The target was a pyridoxamine 5'-phosphate oxidase family protein from Actinophytocola sp.

Target sequence: MTSDEVAAFLAEGKTANLATIGPNGRPHLTALWYVPNGEVIETWTFAKSQKAANLQRLPQATILVETGDSYEKLRGVSMECDVELVTDVERITAIGQQLMHRYNDNPEIATSASQFVRLQAPKRVGLICRPTKIVSWDHSKLAGTY

Starting minibinder sequence: SREALFQRVLRFIREDEELQRILSRMLASPNPEAIQREATRRFARRVEAGLRDPEDRRRALDLFAAFILVARLEPDVPVKDHLAAYEN

All structures and binding outcomes described here were predicted in silico, and none was measured.

Step 1 tested Glu74Ser. The binder's Glu74, in a loop, hydrogen-bonded to the target's Thr45 and Phe46 backbone and formed salt bridges with Lys51 and Arg124. Introducing the substitution gave a decline in predicted binding, so the starting design remained the parent sequence, the best so far and the basis for the next substitution. Ser74 kept only a hydrogen bond to Arg124, probably being too short to span this polar site.

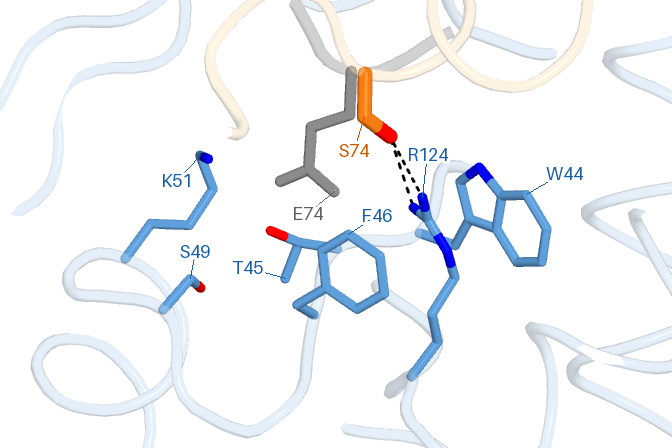
Glu74Ser near the target's Thr45, Phe46, Lys51 and Arg124, with the old side chain in gray, the new one in orange and target residues in blue. Throughout, dashed lines are the polar contacts of just the one model drawn; a bond that most other predictions lack is treated as absent in the text.

Step 2 made Leu69Met in the binder's fourth helix, where leucine rested against the target's Asn104 and Ile109. The variant was predicted to bind much worse and was discarded. Methionine kept those neighbors and added Met100, so the contacts did not explain the loss.

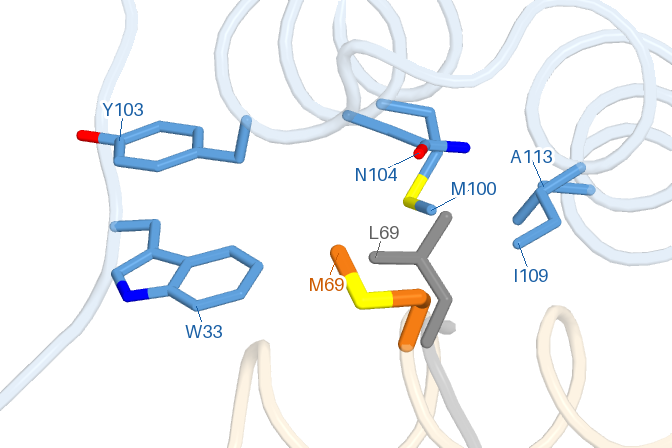
Leu69Met beside the target's Met100, Asn104 and Ile109.

In step 3, Asp62Ser replaced a residue of the same helix that touched the target's Ile109 and lay close to its Glu108. With this substitution, the model predicted tighter binding, and the variant became the parent sequence. Ser62 settled against Glu108, while the binder's Leu69 lost touch with Ile109. A neutral side chain probably relieved the repulsion between neighboring carboxylates.

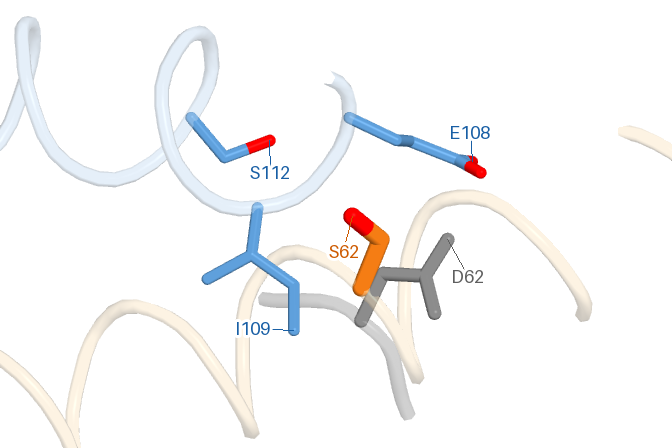
Asp62Ser with the target's Glu108, Ile109 and Ser112.

Step 4 tested Leu69Glu, at a leucine that now contacted the target's Met100 and Asn104. Its introduction lowered predicted binding, and leucine was retained. Glu69 lay against Met100 and Ile109, largely nonpolar surroundings that may have compensated poorly for stripping water from a charge.

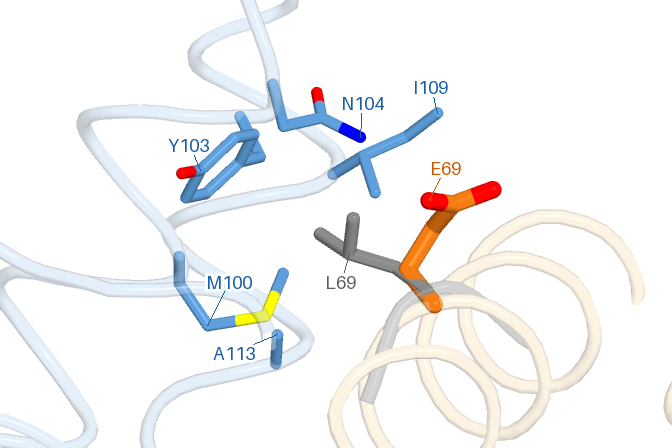
Leu69Glu among the target's Met100, Asn104 and Ile109.

Step 5 made Phe67Leu, also in the fourth helix, where the binder's ring met the target's Phe116. The variant bound far worse in the prediction and was dropped. Leu67 found no stable partner, and other contacts were lost, from the binder's Phe6, Ala65 and Ala66 to the target's Gln115, Ile109 and Ser112, respectively. The aromatic pairing may have helped seat this whole face of the binder.

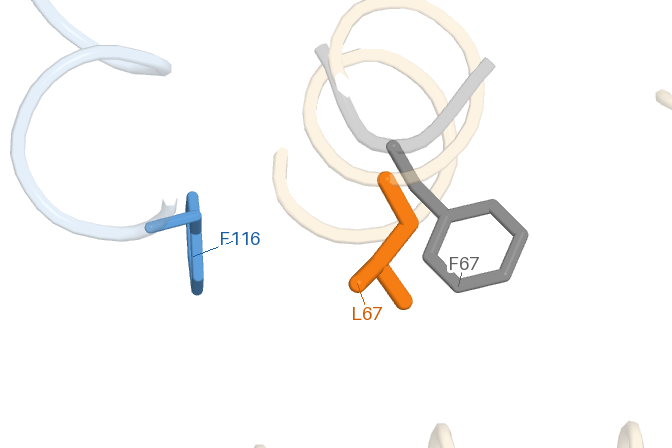
Phe67Leu opposite the target's Phe116.

In step 6, Asp76Gln altered a binder loop residue that touched the target's Thr30 and formed a salt bridge with Lys51. Once it was introduced, modelled binding was much looser, and aspartate was kept. Gln76 only grazed Ala31, and the hydrogen bond from the binder's His82 to the target's Gln120 disappeared. Nonpolar contacts gained elsewhere apparently could not replace the negative charge beside Lys51.

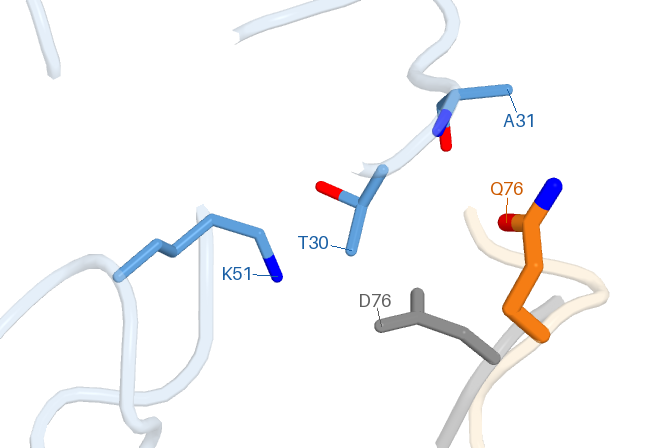
Asp76Gln near the target's Thr30, Ala31 and Lys51.

Step 7 tested Ala85Ser in the binder's fifth helix, where alanine lay against the target's Phe46. The substitution brought an improvement in predicted binding and joined Ser62 in the parent sequence. Ser85 kept the Phe46 contact, hydrogen-bonded to Gln120 and made a backbone hydrogen bond with Lys123. The binder's Leu73 also gained a backbone-to-backbone hydrogen bond with the target's Trp33. A hydroxyl probably suited this spot by adding polar bonding with little bulk.

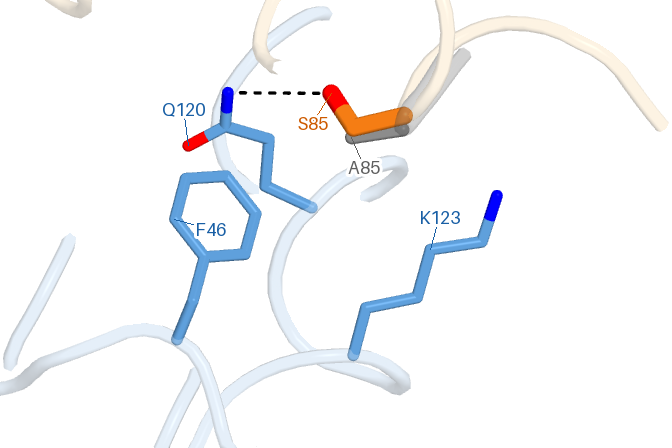
Ala85Ser with the target's Phe46, Gln120 and Lys123.

Step 8 made the reversion Ser62Asp, at a serine that by then hydrogen-bonded to the target's Ser112. The variant was computed to bind far worse, so serine stayed. Asp62 regained Ile109 but again sat near Glu108, and the backbone bond between the binder's Leu73 and the target's Trp33 was lost. Together with step 3, this suggested that a negative charge was unfavorable here.

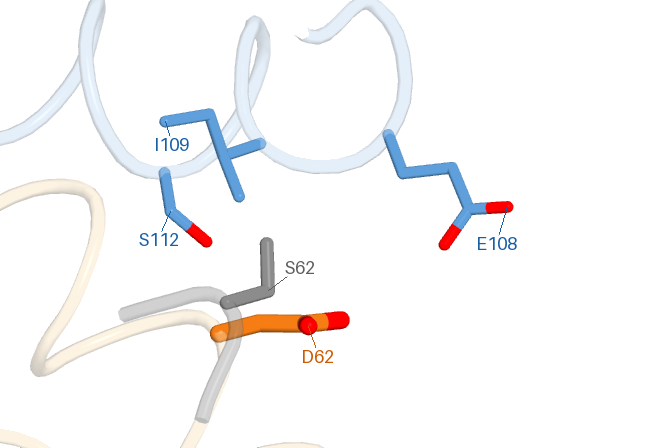
Ser62Asp beside the target's Glu108, Ile109 and Ser112.

In step 9, Leu69Phe enlarged a binder side chain that touched the target's Met100, Tyr103 and Asn104. With phenylalanine in place, predicted binding loosened, and the parent sequence was unchanged. The ring additionally reached Trp33, Ile109 and Ala113, but the binder lost its Arg58 salt bridge to Glu108, its Ser62 hydrogen bond to Ser112 and its Ala65 contact with Ile109. The bulk may have displaced the neighboring stretch of helix. Since methionine and glutamate had also fared worse, the site seemed to prefer leucine's particular shape.

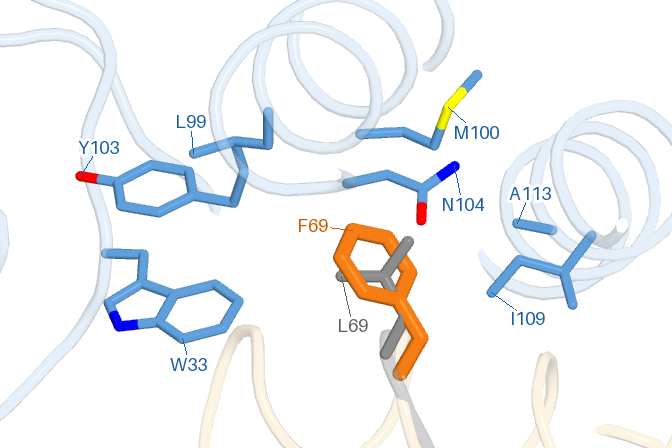
Leu69Phe surrounded by the target's Trp33, Met100, Tyr103, Asn104, Ile109 and Ala113.

Step 10 tested His82Gln in the binder's fifth helix, where histidine leaned on the target's Phe46 and hydrogen-bonded to Gln120. Introducing it produced no real shift in predicted binding, and it was not adopted. Gln82 preserved the hydrogen bond without touching Phe46, suggesting that the ring contact was dispensable.

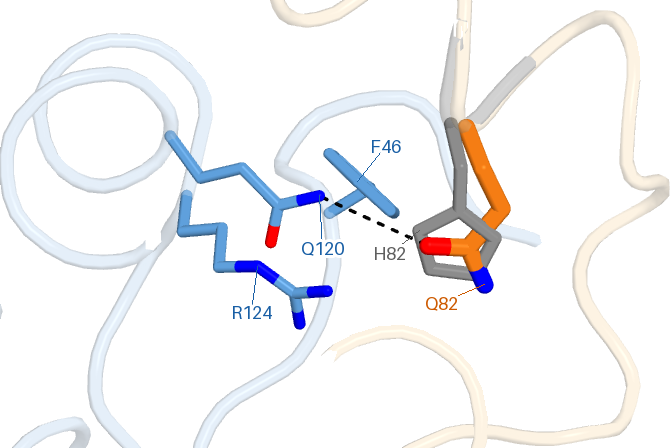
His82Gln near the target's Phe46 and Gln120.

Step 11 made Leu73Phe at the end of the binder's fourth helix. Besides its backbone bond to the target's Trp33, leucine had nonpolar contacts with Trp33, Trp44 and Leu99. The variant was predicted to bind about as well, and leucine remained. Phe73 kept all of these and added Met100, while the binder's Val70 lost Ala113. Extra hydrophobic surface here appeared to offer no net benefit.

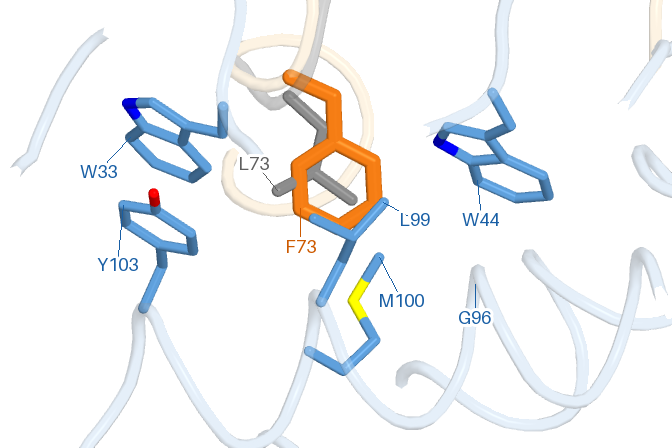
Leu73Phe among the target's Trp33, Trp44, Leu99 and Met100.

In step 12, Glu74Arg reversed the charge of the binder residue that engaged the target's Thr45, Lys51 and Arg124. With this change, computed binding was far looser, and the variant was set aside. The model could not place it reliably, so no new contacts could be assigned. Repulsion from Lys51 and Arg124 was a plausible cause.

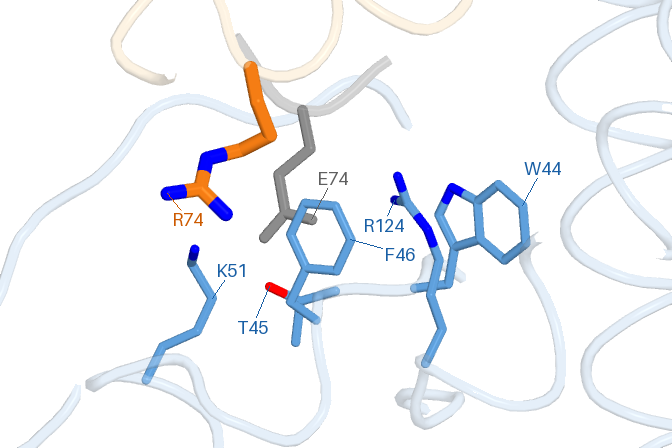
Glu74Arg with the target's Thr45, Lys51 and Arg124.

Step 13 tested Tyr86His in the binder's fifth helix. Tyrosine lay across the target's Phe116, Leu119 and Gln120 and hydrogen-bonded to the last of these. The substitution caused a large decline in predicted binding and was not kept. His86 made no lasting contact with the target, and interactions shifted along the fourth helix, including loss of the backbone bond to the target's Trp33. The smaller, more polar ring probably could not anchor this patch.

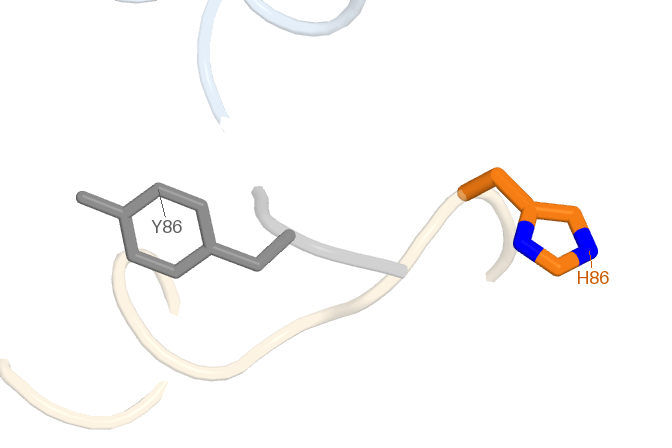
Tyr86His, with the old binder overlaid on the new pose and no target residue near enough to be drawn.

Step 14 made Glu74Asp, shortening the binder side chain that hydrogen-bonded to the target's Thr45 and paired with Lys51 and Arg124. The variant was modelled to bind much worse, so glutamate stayed. Asp74 retained the salt bridges but lost Thr45, and the neighboring Leu73 lost its backbone bond to the target's Trp33. Charge alone thus seemed insufficient. Serine had also lost Thr45, which pointed to glutamate's reach as important.

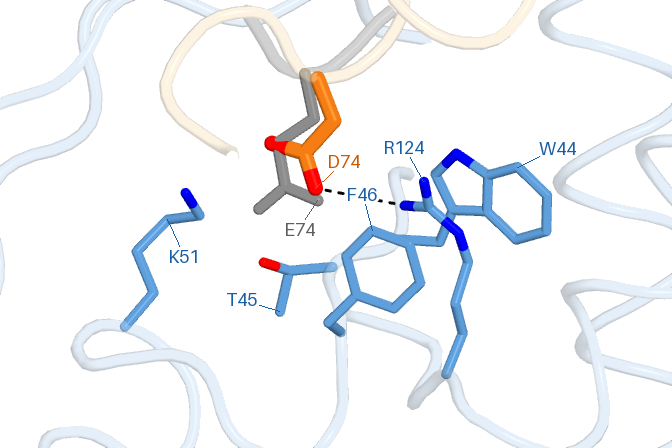
Glu74Asp near the target's Thr45, Lys51 and Arg124.

In step 15, Ser85Glu replaced the binder serine that touched the target's Phe46 and bonded to Gln120 and Lys123. With glutamate there, the prediction showed much looser binding, and serine was retained. Glu85 contacted Phe46 and Lys123 and formed a salt bridge with Arg124, but serine's hydrogen bonds were gone and the binder's Glu74 fitted less closely against Lys51. A small hydrogen-bonding residue apparently suited the site better than a long, charged one.

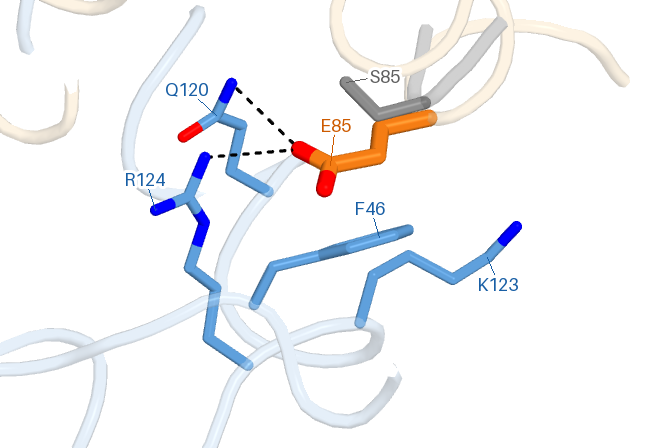
Ser85Glu with the target's Phe46, Gln120, Lys123 and Arg124.

Step 16 tested Ala65Gly in the binder's fourth helix, where the methyl group met the target's Ile109. Introducing glycine reduced predicted binding, and alanine was kept. Gly65 only brushed Ile109. The lost nonpolar contact and glycine's low helix propensity may both have contributed.

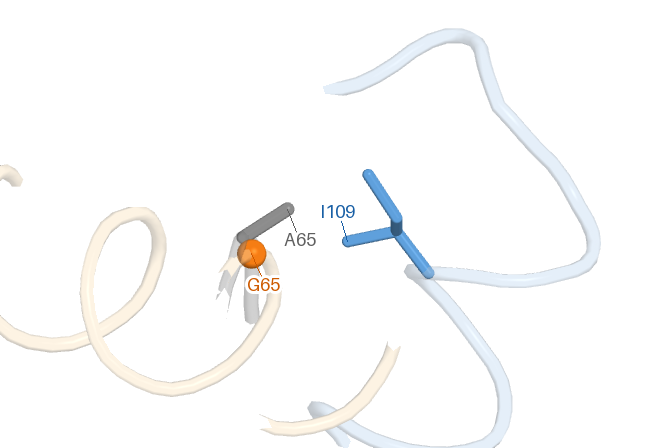
Ala65Gly opposite the target's Ile109.

Step 17 made Leu73Ser, at the binder leucine that nestled among the target's Trp33, Trp44 and Leu99. The variant was predicted to bind better and became the parent sequence. Ser73 gave up Leu99 but kept its contact and backbone bond with Trp33 and gained a hydrogen bond to Trp44. The binder's Leu69 now reached Trp33, and its Val70 moved from Ala113 and Phe116 to Met100. Given the neutral result with phenylalanine, a well-placed hydrogen bond seemed more useful here than bulk, although the nearby repacking may also have helped.

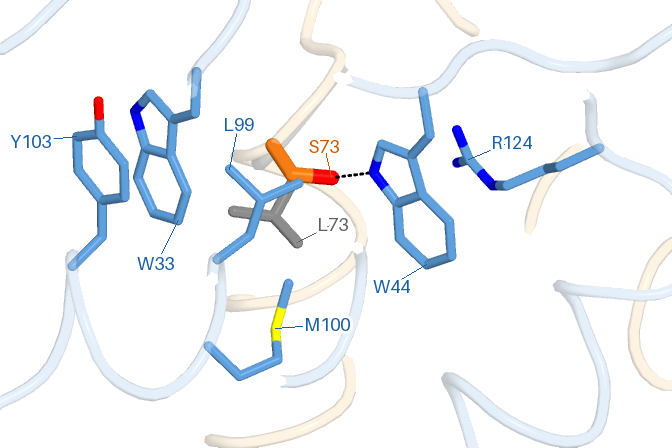
Leu73Ser among the target's Trp33, Trp44 and Leu99.

In step 18, Phe67Met replaced the binder ring that rested on the target's Phe116. With methionine introduced, predicted binding was far looser, and phenylalanine was retained. Met67 still touched Phe116, as Val70 again did, but in the binder's first helix Glu3 lost its hydrogen bond to Gln115 and Phe6 lost Gln115 and Leu119. Leucine had likewise disturbed Phe6, so the ring may have supported the first helix against the target.

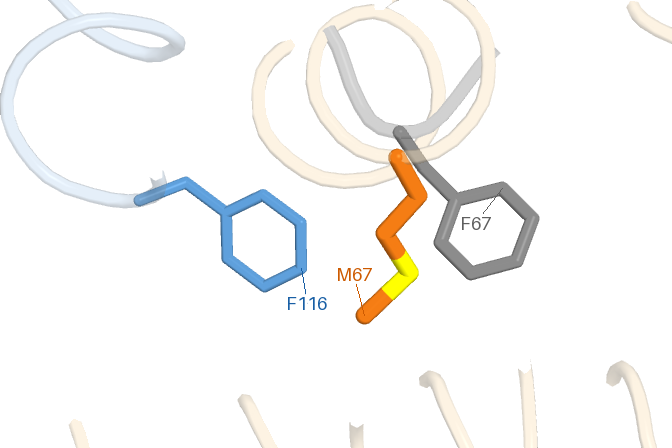
Phe67Met beside the target's Phe116.

The best design overall was Asp62Ser + Leu73Ser + Ala85Ser. It was predicted to bind far better than the starting design, with a confidently modelled interface.

Final sequence: SREALFQRVLRFIREDEELQRILSRMLASPNPEAIQREATRRFARRVEAGLRDPEDRRRALSLFAAFILVARSEPDVPVKDHLASYEN

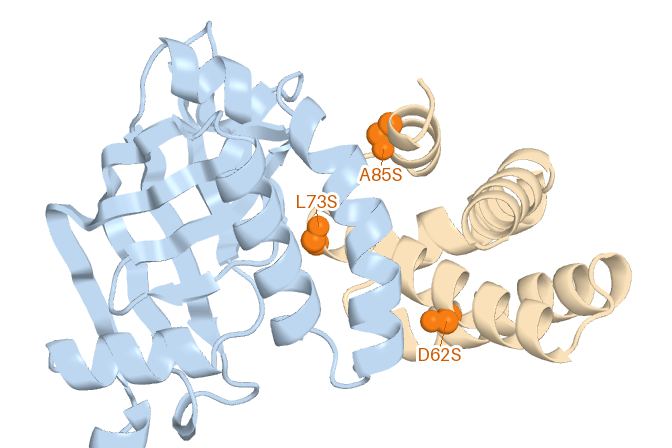
The final complex, with the target in pale blue, the binder in pale orange and the side chains from Asp62Ser + Leu73Ser + Ala85Ser as orange spheres.

Taken together, the predictions favored a binder that covered the target's helical surface with well-fitted hydrophobic residues: aromatic Phe67 and Tyr86 around the target's Phe116, Leu69 near Met100 and Asn104, and Ala65 against Ile109. At the target's basic site, they favored the acidic binder residues Glu74, long enough to reach Thr45 while pairing with Lys51 and Arg124, and Asp76, beside Lys51. Small hydroxyl side chains were preferred at binder positions 62, 73 and 85, where they hydrogen-bonded to the target's Ser112, Trp44 and Gln120, respectively, and position 82 tolerated histidine or glutamine.

The predictions disfavored a negative charge at binder positions 62, 69 or 85, a shortened or positive residue at 74, and loss of the charge at 76. They also argued against aliphatic replacements at 67, histidine at 86, glycine at 65, and methionine or phenylalanine at 69, where additional contacts did not translate into better predicted binding.